Client: The target is a transcriptional regulator from Kocuria, possibly just one domain of it: MQSARQRFADSKPYEIVDQWEDLQGPTTGTITLPQRLCWAPYRTLDLSTIGGRRVLVREVMDNGTKEDQAHYLNGRIIQSVWNEMLLPPATRKRWATRFPDKLSRVGKHD

The starting design is an antibody Fv: VH: EVQLQESGAELMKPGASVKISCKATGYNVVEYLMEWIKQRPGHSLEWIGEILPANGYIYYNEKVKGKVTFTADASSNTAYMQLSSLTSEDSAVYYCARDDGDDSYWGQGTTLTVSS VL: DIELTQSPATLSVTPGDSVSLSCRASQSVGKQLHWYQQKSHESPRLLIKYASQSMSGIPSRFSGSGSGTDFTLSINSVETEDFGVYFCQQILDFPVTFGGGTKLDIK

How does it sit?

Consultant: Every structure and outcome here is computed, with no binding measured. H: and L: mark the heavy and light chains, each numbered sequentially; unprefixed residues are the target's. CDR-H1 and CDR-H2 cover Ser48 to Ile50, with CDR-H2 also reaching Ser80 and Glu84. The light chain follows the loop from Gln24 to Thr28. Helical Arg76 forms salt bridges with H:Glu35 and H:Glu50 and meets CDR-L3.

Client: What about arginine in place of H:Glu31, aspartate in place of H:Asn55 and serine in place of H:Tyr57?

Consultant: That candidate is far inferior by the score, with no reliable placement. H:Asn55 hydrogen-bonds to Glu84 and the Ser80 backbone, where aspartate might be repelled. Serine also removes a ring lying against Ser80 and Gly107. The starting design remains the template.

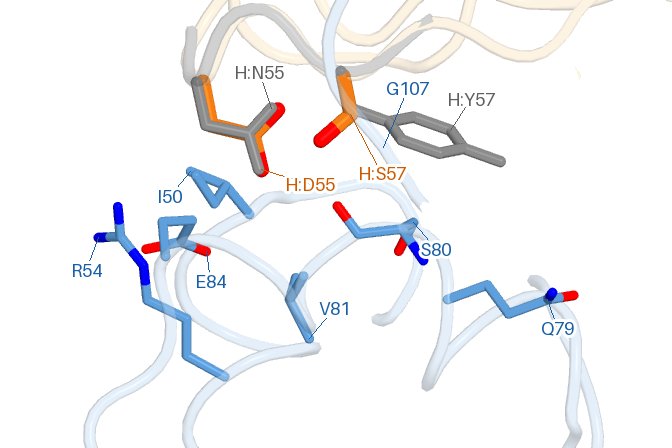
H:Asp55 and H:Ser57 overlaid on the earlier pose near Ser80 and Glu84, with old side chains gray, new ones orange and target residues blue. Throughout, dashed lines are the polar contacts of just the one model drawn; only those that persist from model to model count as bonds in the text.

Client: Glutamine in place of H:Leu33, with phenylalanine in place of H:Leu52?

Consultant: By the score it is far inferior, and its position is uncertain. H:Leu33 only grazes Ser48 and Arg53, while H:Leu52 makes a hydrophobic contact with Ile50 that a ring might crowd.

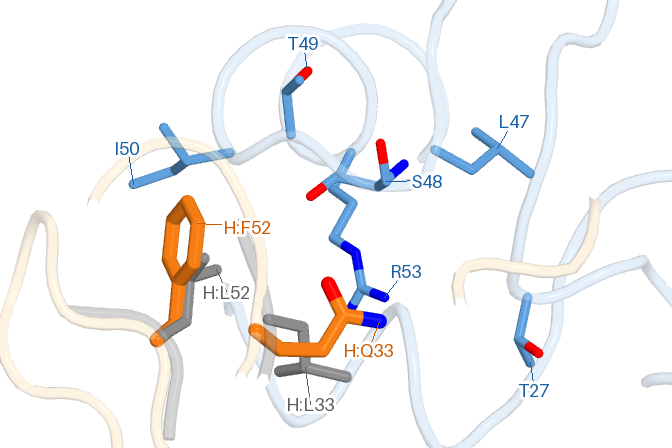
H:Gln33 and H:Phe52 overlaid on the earlier pose near Ile50 and Arg53.

Client: Glutamine in place of both H:Asn55 and L:Val96?

Consultant: Far inferior by the score, without a dependable pose. The longer amide may overshoot Ser80 and Glu84, and L:Val96 gives up a compact side chain resting against Arg76.

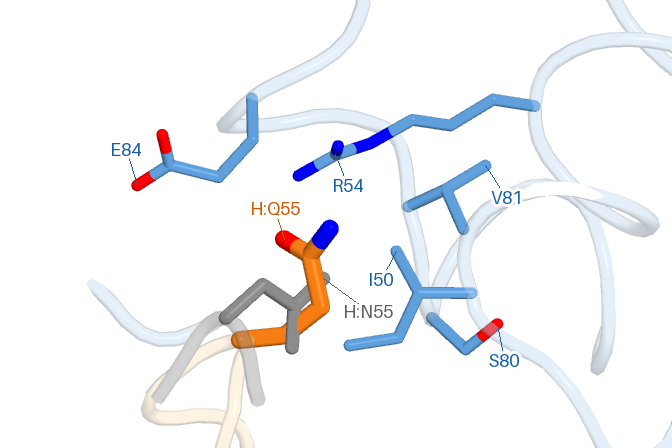
H:Gln55 near Ile50, Ser80 and Glu84.

Client: Valine in place of L:Ile91 and tyrosine in place of L:Asp93?

Consultant: This candidate is superior by the score and becomes the template. L:Val91 keeps the backbone hydrogen bond to Arg76. The aspartate pairs with Lys102 but lies near the equally negative Glu21; tyrosine rests against Glu21 uncharged. Relieving that repulsion may outweigh the lost salt bridge. H:Glu31 also gains a backbone bond to Ile50.

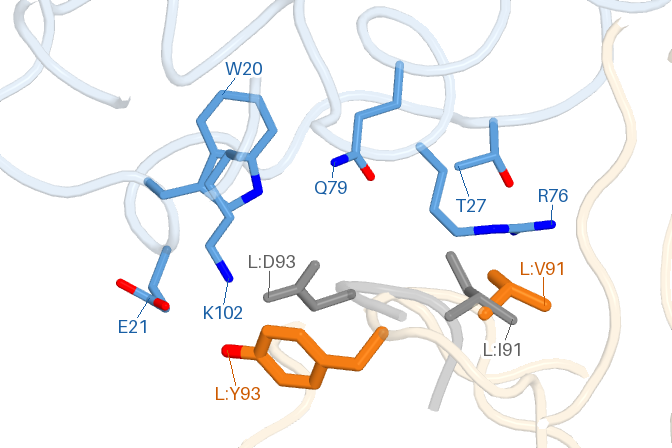
L:Val91 and L:Tyr93 near Glu21, Arg76 and Lys102.

Client: Serine in place of H:Glu50 and H:Gly101, plus leucine in place of L:Phe94?

Consultant: The result is far inferior by the score and cannot be placed with confidence. Arg76 loses both a charge partner and a neighbouring aromatic ring, a plausible cause. H:Gly101 only skims Gly29 and Thr30.

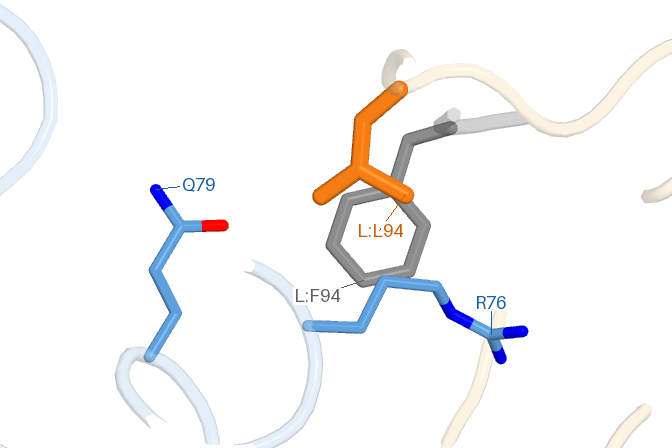
L:Leu94 beside Arg76 and Gln79.

Client: Isoleucine in place of H:Tyr32 and valine in place of H:Glu50?

Consultant: Also far inferior by the score, with no settled arrangement. Valine cannot form the Arg76 salt bridge, and isoleucine lacks the flat ring covering Ser48 and Thr49. Either could matter.

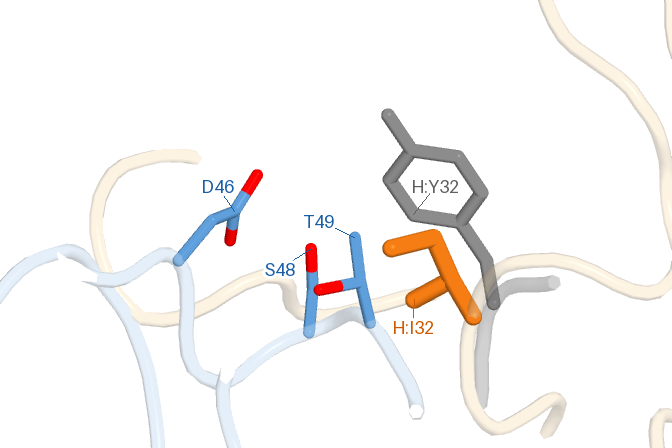
H:Ile32 overlaid on the earlier pose near Ser48 and Thr49.

Client: Isoleucine in place of H:Asp99, glutamate in place of H:Gly101 and proline in place of L:Gly30?

Consultant: It is far inferior by the score, and the pose is unreliable. H:Asp99 touches Thr28, but both glycines meet the target only lightly. Contacts explain little; the loops may need glycine's flexibility.

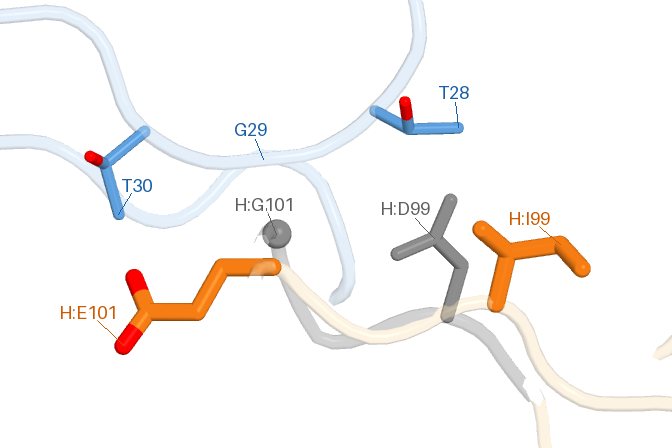
H:Ile99 and H:Glu101 near Thr28, Gly29 and Thr30.

Client: Threonine in place of L:Val91 and glycine in place of L:Tyr93?

Consultant: Superior by the score, so both substitutions enter the template. Threonine keeps the backbone bond to Arg76 and adds a hydrogen bond to Thr27, which may offset losing the ring against Glu21. Glycine merely brushes Arg76, but it too puts no negative charge near Glu21.

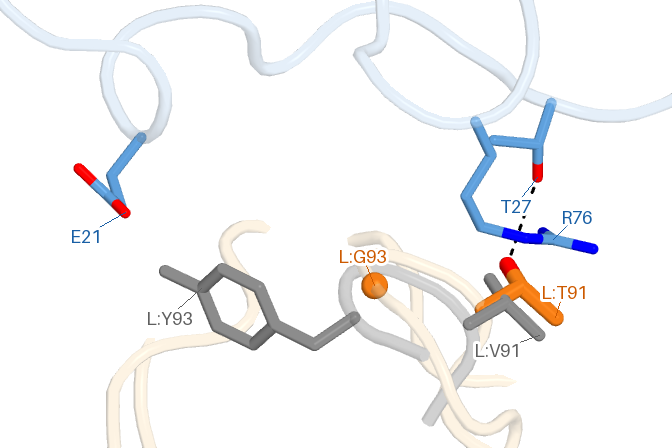
L:Thr91 and L:Gly93 near Glu21, Thr27 and Arg76.

Client: Asparagine in place of H:Asp99 and threonine in place of L:Gln32?

Consultant: This one is far inferior by the score and has no trustworthy placement. Threonine is probably too short for the glutamine's hydrogen bonds to the Gln24 and Gly25 backbone. The charge removed beside Thr28 could also contribute.

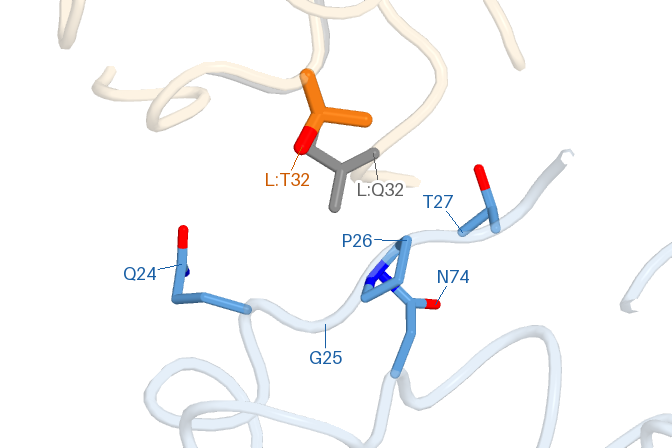
L:Thr32 overlaid on the earlier pose near Gln24 and Gly25.

Client: Isoleucine in place of L:Leu92 and tyrosine in place of L:Gly93?

Consultant: By the score this candidate is superior, and it takes over as template. Like leucine, isoleucine lies against Gln24 and bonds through its backbone to Asn74. The returning tyrosine contacts Glu21 and now hydrogen-bonds to its backbone and to Gln24, while L:Gln32 gains a bond to Thr27. That fuller polar network may explain the gain.

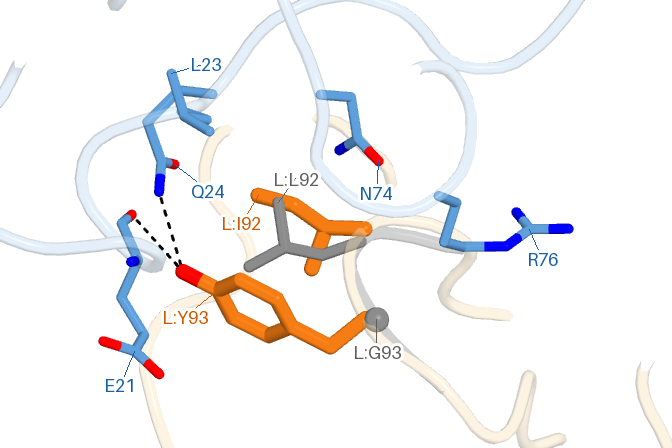
L:Ile92 and L:Tyr93 near Glu21, Gln24 and Asn74.

Client: Leucine in place of H:Asp99, alanine in place of H:Asp100 and valine in place of L:Thr91?

Consultant: The combination is superior by the score and is carried forward whole. Leucine gives up hydrogen bonds to Thr28 and Ser48. However, H:Ala100 nestles against Ser48, where the aspartate made little contact, and both it and H:Gly101 form backbone bonds with Gly29. H:Asp102 reaches the Thr30 backbone, and L:Val91 bonds to Thr27 and Arg76 through its own. A smaller, less charged CDR-H3 seems to fit more closely.

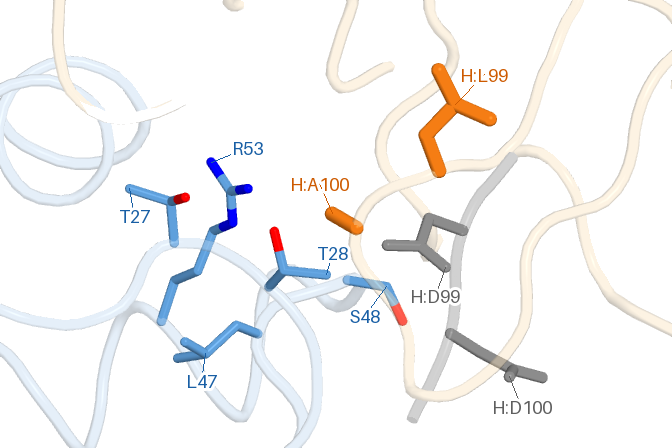
H:Leu99 and H:Ala100 near Thr28 and Ser48, with the old binder overlaid on the new pose.

Client: Phenylalanine in place of H:Tyr32, glycine in place of H:Leu52 and threonine in place of H:Asp102?

Consultant: Far inferior by the score. Phenylalanine still covers Ser48 and Thr49, but glycine nearly abandons Ile50, and threonine loses the Gly29 contact and Thr30 hydrogen bond. The backbone bonds from H:Glu31 and H:Gly101 vanish too, suggesting the heavy chain loosens at both patches.

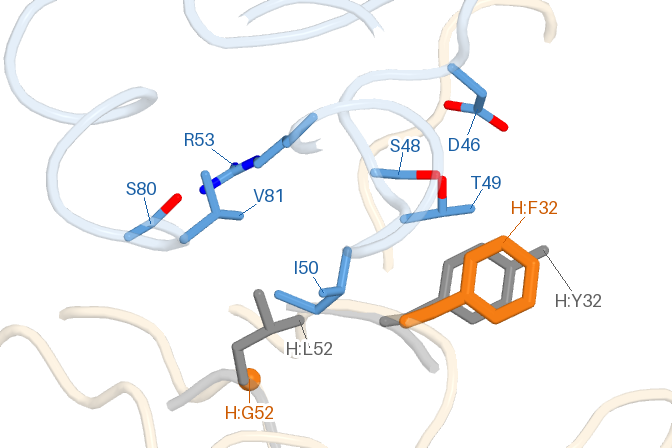
H:Phe32 and H:Gly52 near Ser48, Thr49 and Ile50.

Client: Proline in place of H:Glu31 and phenylalanine in place of H:Gly101?

Consultant: That pair is far inferior by the score, leaving the pose in doubt. The template's residues bond backbone to backbone with Ile50 and Gly29, respectively. Proline restricts the main chain and phenylalanine adds bulk, so either might disturb such close approaches.

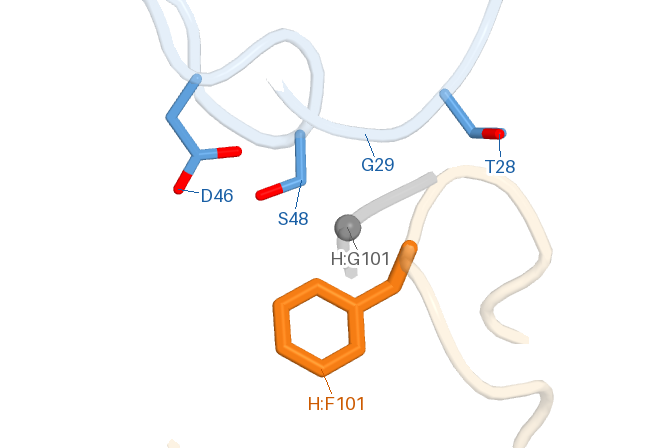
H:Phe101 near Thr28, Gly29 and Ser48.

Client: Tyrosine in place of H:Leu52 and aspartate in place of H:Tyr57?

Consultant: By the score, far inferior, with no convincing placement. A ring may again fit poorly beside Ile50, and aspartate is too small to span Gln79, Ser80 and Gly107 as H:Tyr57 does.

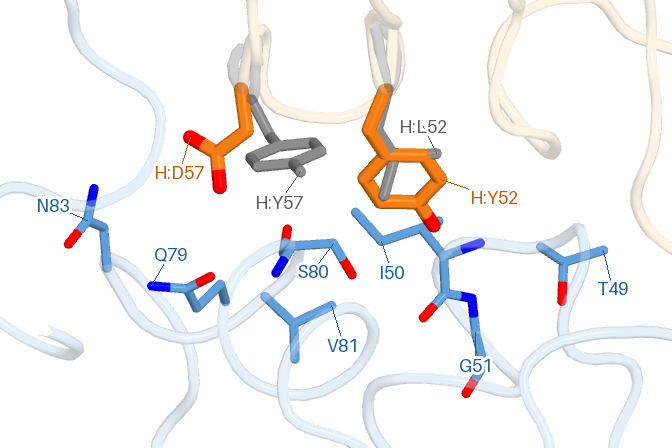
H:Tyr52 and H:Asp57 overlaid on the earlier pose near Ile50, Gln79 and Ser80.

Client: Threonine in place of H:Val30, aspartate in place of H:Leu99 and alanine in place of L:Val91?

Consultant: It is inferior by the score, so the template stands. Neither residue at H:30 touches the target consistently, and alanine keeps valine's backbone bonds. Aspartate contacts Thr28 and bonds to Gly29, and H:Glu35 regains its Arg76 salt bridge. Yet H:Ala100 and H:Gly101 lose their Gly29 bonds, and H:Ala100 leaves Ser48, which probably costs more.

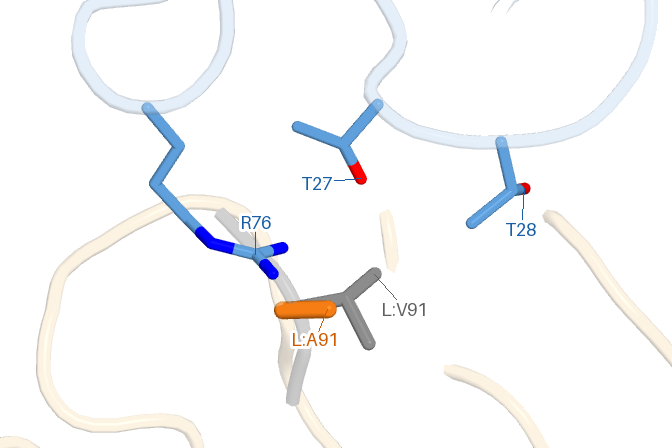
L:Ala91 near Thr27, Thr28 and Arg76.

Client: Which design comes out best overall?

Consultant: The one carrying H:Leu99, H:Ala100, L:Val91, L:Ile92 and L:Tyr93. It is far superior to the start by the score, and its interface is confidently predicted: VH: EVQLQESGAELMKPGASVKISCKATGYNVVEYLMEWIKQRPGHSLEWIGEILPANGYIYYNEKVKGKVTFTADASSNTAYMQLSSLTSEDSAVYYCARLAGDDSYWGQGTTLTVSS VL: DIELTQSPATLSVTPGDSVSLSCRASQSVGKQLHWYQQKSHESPRLLIKYASQSMSGIPSRFSGSGSGTDFTLSINSVETEDFGVYFCQQVIYFPVTFGGGTKLDIK

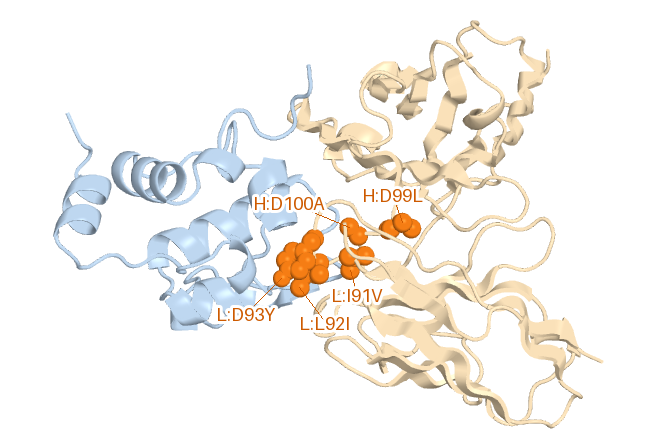
The final complex, with the target pale blue, the binder pale orange and side chains differing from the start as orange spheres.

Client: What does this target want from a binder?

Consultant: Substitutions always come in groups here, so individual preferences are inferences. The predictions favor acidic H:Glu50 and aromatic L:Phe94 around Arg76. Along Ser48 to Ile50 they favor a ring at H:32 and a medium aliphatic side chain at H:52, with H:Asn55 and H:Tyr57 reaching toward Ser80.

The stretch from Gln24 to Thr30 offers backbone hydrogen bonds, taken up by L:Gln32, L:Tyr50 and H:Asp102. It appears to suit small residues at H:100 and H:101, with leucine at H:99. In CDR-L3, valine or threonine serves at L:91 and leucine or isoleucine at L:92, while uncharged tyrosine at L:93 can bond to Glu21 and Gln24.

The predictions argue against acids facing Glu21 or Glu84, removing the H:Glu50 charge, shortening L:Gln32, placing rings or glycine at H:52, and enlarging H:Gly101.